Student: How does a nanobody grip a patch where greasy side chains lie among charged ones? The target is the molybdopterin synthase sulfur carrier subunit: MTLFVKFFALSRQAAGTRYLEIRLPEDATAALLMEILGERFPKLRSLSPTLKLAVNWEYADPETILRDGDEVAVIPPVAGG

The starting nanobody is: EVQLVESGGGLVQAGGSLRLFCAASGFTVSKYFIAWLRQAPGKRREWVALITPSGNTLYADSVKDRFTISRDNAKNTVSLQMNSLKPEDTAIYFCARIDLDSPPLWGQGTQVTVSS

Predicted complex (target, then binder):
Amino acid sequence: MTLFVKFFALSRQAAGTRYLEIRLPEDATAALLMEILGERFPKLRSLSPTLKLAVNWEYADPETILRDGDEVAVIPPVAGG
Amino acid sequence: EVQLVESGGGLVQAGGSLRLFCAASGFTVSKYFIAWLRQAPGKRREWVALITPSGNTLYADSVKDRFTISRDNAKNTVSLQMNSLKPEDTAIYFCARIDLDSPPLWGQGTQVTVSS
């Protein structure tokens, strides 16, 4: 399946890009995606305890199943600095 | 030629153990994400375990603490140790190479059947 990943603010800085199109097995979870992104972008891994994923404009639990064509936003911490 | 071949499947009693192997040809397993997935009859394929190039591992909650993914770089294989097997673990198990820029490479799968 193909996923469309978007990065913002600190997560964009950590990833070095605003956007990434990636290919994963069908029914990958949000937790699996976050582990893959952390391996691909090491600076993103240092933020990972505070990062959130939003799938199609809704915050996702780690067990959320991803579907082909899903739009995934990697949301950095905005407050609490 | 690039391929993955699963082996080690079979019939096992509930509470038993089984070890699956994924042998890679044409590429080095330690350079890629390698995953185990499974598909039970009438259900969607679900991920089971992941090992990353750096050696990090991740498991589905349903198999955590019962299954262990490991990698043997000398033999160019990835394995899945499955302990405390339940009838719900009955499925065809697939290994996959994940290369984020291209479609996953799949093996043909190996059947695991857990009887009560």

Tutor: It must cover the target's L24, P25, L32 and I36 while accommodating E35, E39, R23 and R40. Every structure and binding outcome here comes from computation, not experiment. Numbering is sequential along each chain, with no antibody scheme. Each variant is compared with the parent, the best design so far.

Student: The binder's L100, in CDR3, lies against target I22, I36 and R40, and pairs backbone to backbone with R23. Does L100E bind more tightly or more loosely?

Tutor: Much more loosely, the prediction says. No reliable pose emerges. Despite R40 nearby, a carboxylate is probably costly to bury against isoleucines.

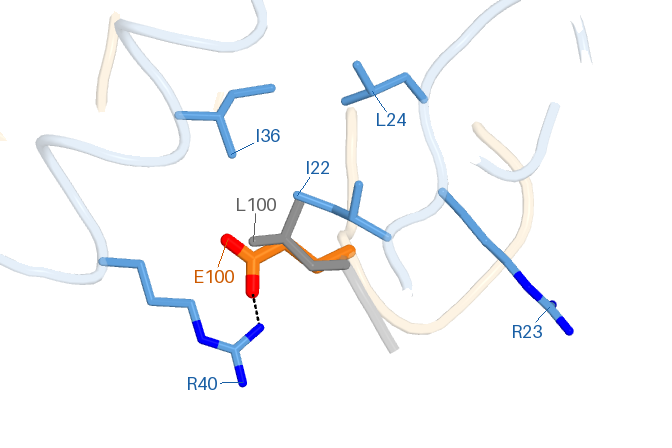
L100E near target I22, R23, I36 and R40, with the old side chain gray, the new one orange and the target blue. Here and below, any dashes link polar atoms that lie close in one sampled model; the discussion ignores those that don't recur across predictions.

Student: Our T52, in CDR2, touches target E35 and E39 and hydrogen-bonds to E39. Would T52Y hurt?

Tutor: Yes, it's predicted to hurt badly, leaving no credible complex. Tyrosine likely holds its hydroxyl too far out to replace threonine's.

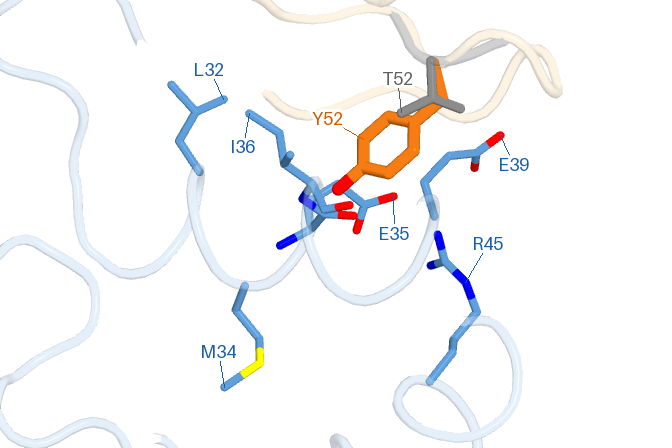
T52Y laid onto the parent's pose, near target E35 and E39.

Student: Our F33, in CDR1, rests on target I36 and E39. Is F33Y worse?

Tutor: No, it is predicted to be far better, and becomes the parent. The ring keeps its packing and adds hydrogen bonding to the target backbone at I36 and R40. The hydroxyl seems to anchor an already well-placed ring.

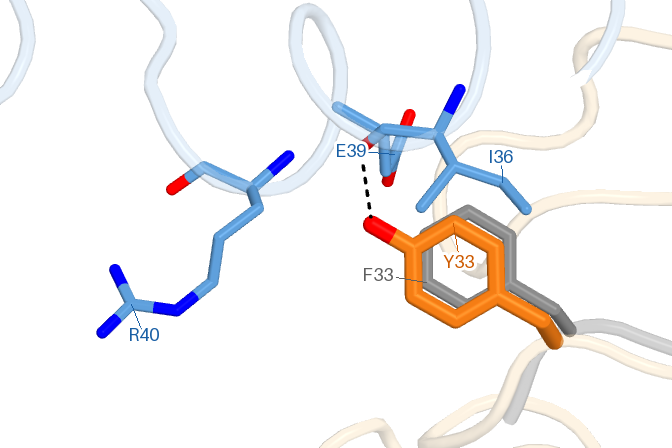
F33Y with target I36, E39 and R40.

Student: Our P53, in CDR2, leans on target E39. With P53A, is binding tightened or loosened?

Tutor: Greatly loosened, by the look of the model, which finds no dependable pose. Proline may hold the loop in shape around E39.

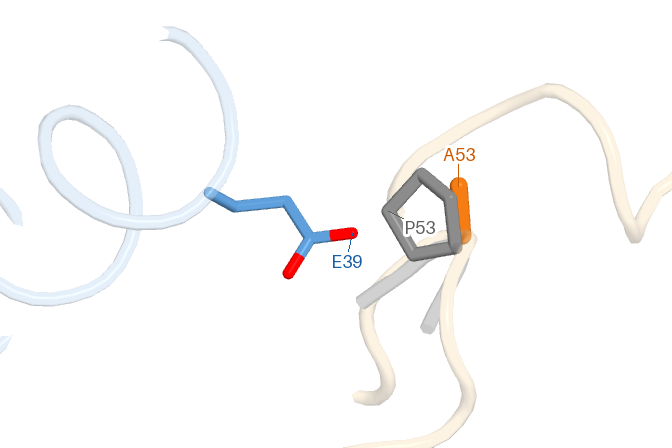
P53A beside target E39.

Student: Next door, S54 hydrogen-bonds to target E39 through both backbone and side chain. Would S54K lose grip?

Tutor: Yes, its predicted grip loosens sharply, and its placement is uncertain. Lysine offers the opposite charge, but probably cannot reproduce serine's short hydrogen bond.

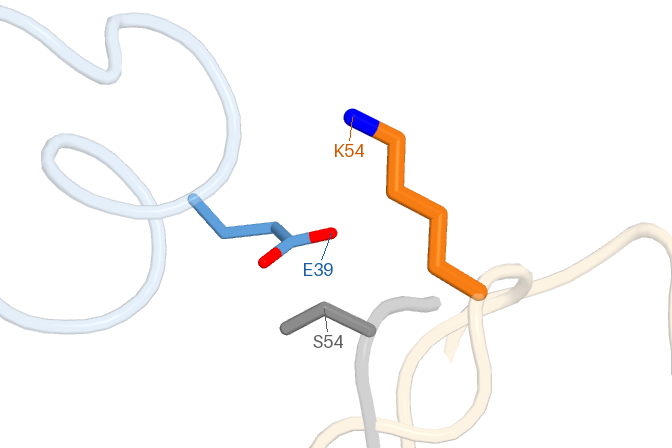
S54K beside target E39.

Student: In the parent, CDR3's P103 sits against target R23. Does P103V bind more tightly or more loosely?

Tutor: Far more loosely, as modelled. Valine only grazes R23, so it may give up proline's fit and stiffness for nothing in return.

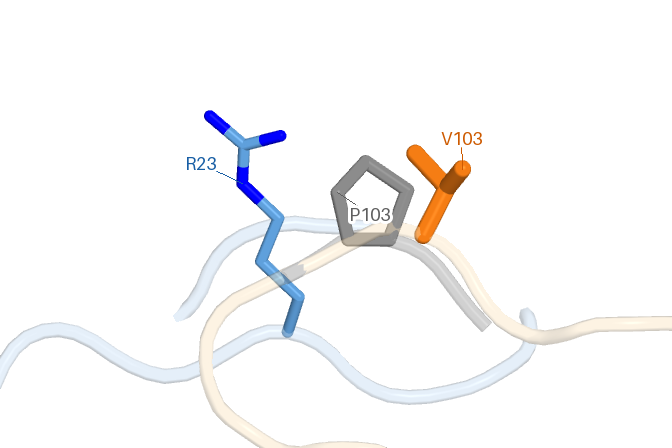
P103V beside target R23.

Student: Would S54V, replacing the serine that bonds to target E39, hurt?

Tutor: Yes, heavy damage is expected, with no convincing pose. Valine is fairly small but has no hydroxyl to offer the carboxylate, which may be the trouble.

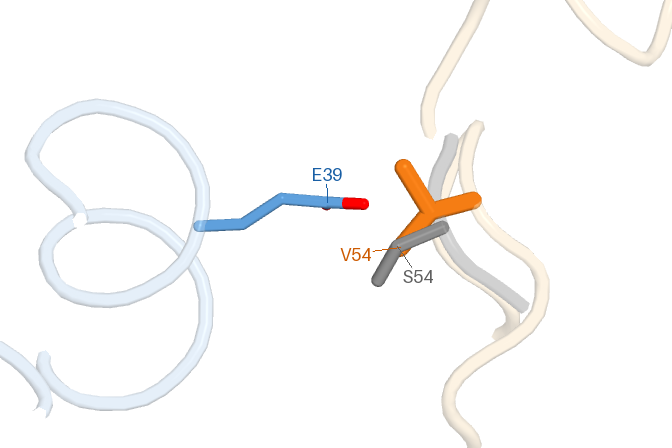
S54V beside target E39.

Student: Is T52L worse, at the threonine touching target E35 and E39?

Tutor: Yes, far worse by prediction, and the complex is unresolved. Like tyrosine, leucine is larger and gives up the close hydroxyl, suggesting a need for something small and polar.

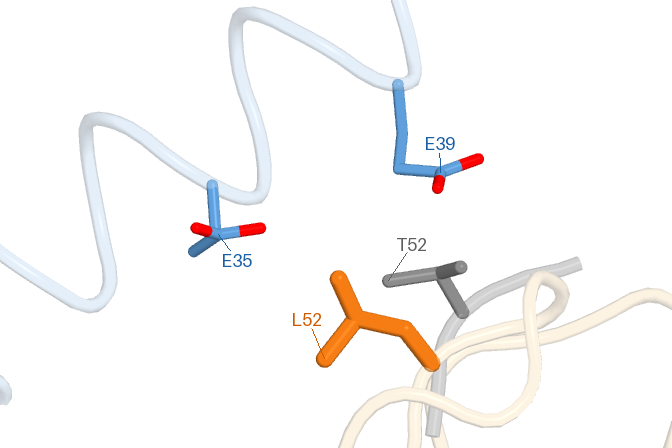
T52L near target E35 and E39.

Student: Our Y33 packs against target I36 and E39 and bonds to the target's backbone. With Y33V, is binding tightened or loosened?

Tutor: Greatly loosened, it appears from the model. Valine makes no lasting contact, presumably being too short. Elsewhere, our L58 gains target A31 and our D101 forms a salt bridge with R40, but our L37 leaves P25 and L100 loses its backbone bond to R23. The ring may help seat the whole binder.

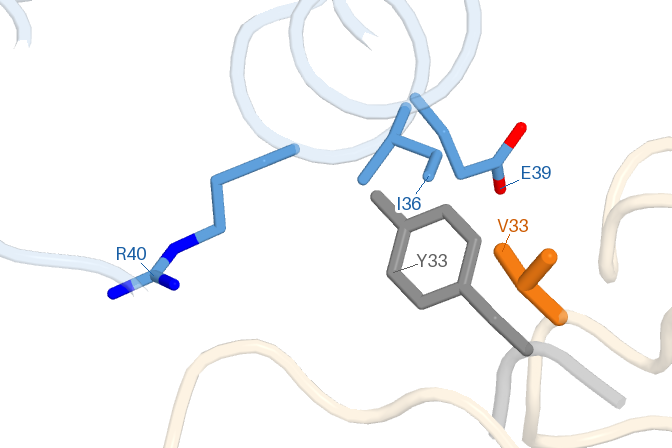
Y33V with target I36, E39 and R40.

Student: Our L58, in CDR2, covers target L32. Would L58T lose grip?

Tutor: Yes, its computed grip loosens, though less drastically. Threonine touches E35 instead, while our L37 and P103 lose contact with P25 and R23. Leucine's longer hydrocarbon probably suits L32 better.

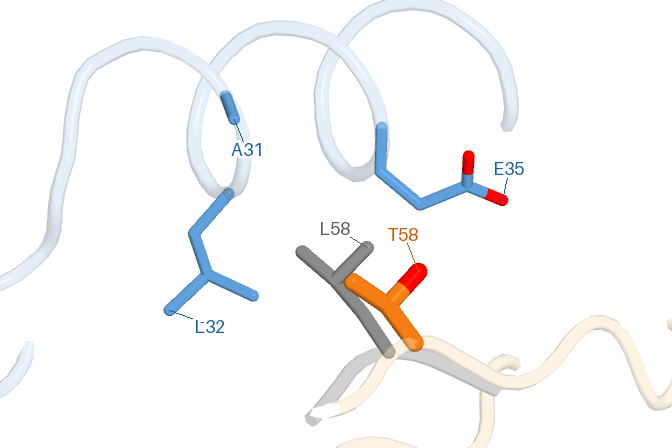
L58T near target A31, L32 and E35.

Student: Does L100D bind more tightly or more loosely, replacing the leucine against target I22, I36 and R40?

Tutor: Much more loosely in the prediction, without a trustworthy pose. Both acids fare badly here, which points to a spot that wants hydrocarbon.

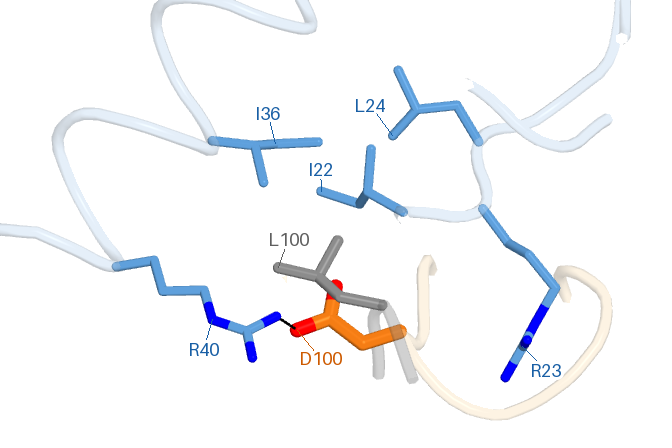
L100D near target I22, R23, I36 and R40.

Student: Would P103F hurt, where proline meets target R23?

Tutor: Yes, it's predicted to hurt severely, and no clear binding mode remains. An aromatic ring can stack on arginine, but this one may not fit.

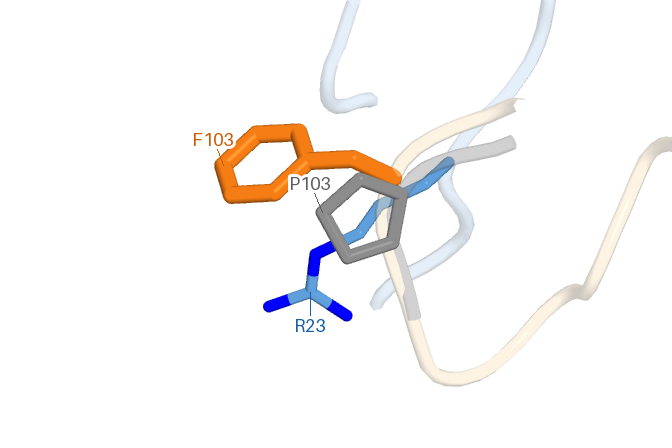
P103F beside target R23.

Student: Is P103E worse, at that same contact with R23?

Tutor: No, it is predicted to be better, and becomes the parent, keeping Y33. Glutamate packs against R23 and adds a salt bridge. So proline is not essential: charge pairing apparently repays its loss, whereas the greasy replacements do not.

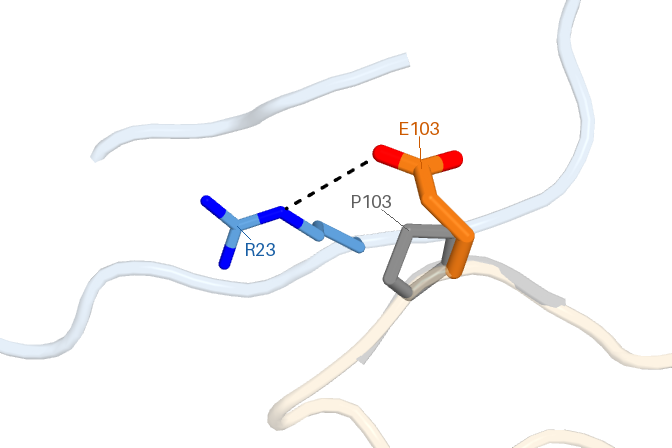
P103E beside target R23.

Student: Our I98, in CDR3, presses on target P25. With I98R, is binding tightened or loosened?

Tutor: Much loosened, judging by the model, which cannot settle on a pose. A long, charged side chain is probably ill suited to covering a nonpolar proline.

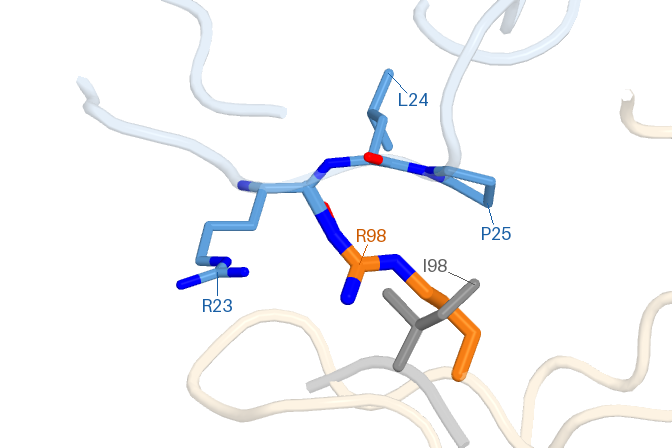
I98R near target R23, L24 and P25.

Student: Would S54I lose grip, in place of the serine bonded to target E39?

Tutor: Yes, a large loss is predicted, again with no firm pose. Lysine, valine and isoleucine all add bulk and remove the hydroxyl, and either could be responsible.

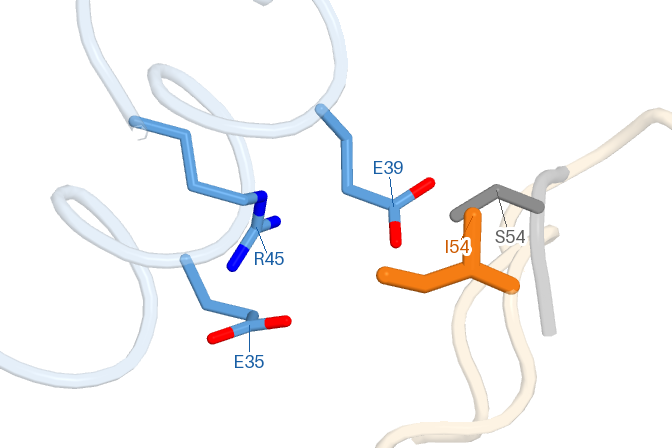
S54I near target E35, E39 and R45.

Student: Our L50, in CDR2, contacts target L32. Does L50I bind more tightly or more loosely?

Tutor: Far more loosely, as computed, with no believable pose. The contacts don't explain so large an effect, though branching nearer the backbone might spoil the fit.

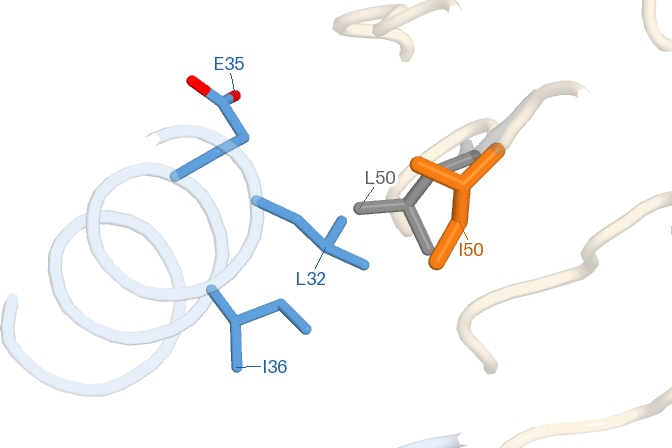
L50I near target L32, E35 and I36.

Student: Which design comes out best overall?

Tutor: The one carrying F33Y and P103E. It is predicted to bind far better than the start, with moderate confidence in its interface: EVQLVESGGGLVQAGGSLRLFCAASGFTVSKYYIAWLRQAPGKRREWVALITPSGNTLYADSVKDRFTISRDNAKNTVSLQMNSLKPEDTAIYFCARIDLDSEPLWGQGTQVTVSS

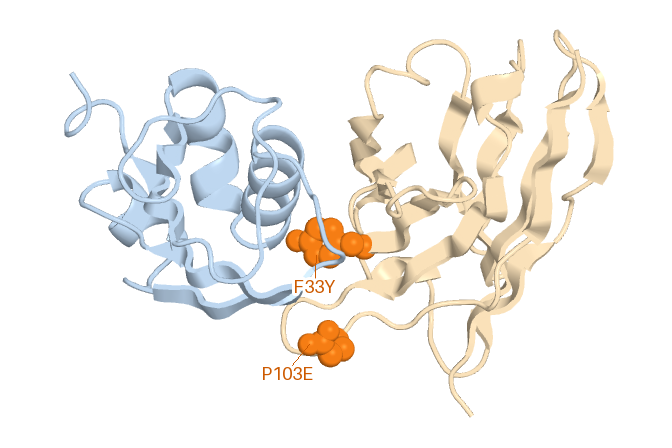
The final complex, target pale blue and binder pale orange, with Y33 and E103 as orange spheres.

Student: What does this target want from a binder?

Tutor: The predictions favor nonpolar cover for its greasy surface: L100 against target I22 and I36, I98 against P25, and L50 and L58 against L32. Our L37, W47, P104 and W106 also surround P25, and our R44 pairs with target E26 and D27, though none of these was varied.

They also favor well-placed polar partners: tyrosine at 33 to reach the target's backbone, small hydroxyl residues at 52 and 54 for E39 with P53 between them, and glutamate at 103 for R23.

They weigh against acids at 100, arginine at 98, bulkier residues at 52 or 54, shorter ones at 33 or 58, and valine or phenylalanine at 103. Even a swap as mild as L50I is disfavored, so shape seems to matter alongside chemistry.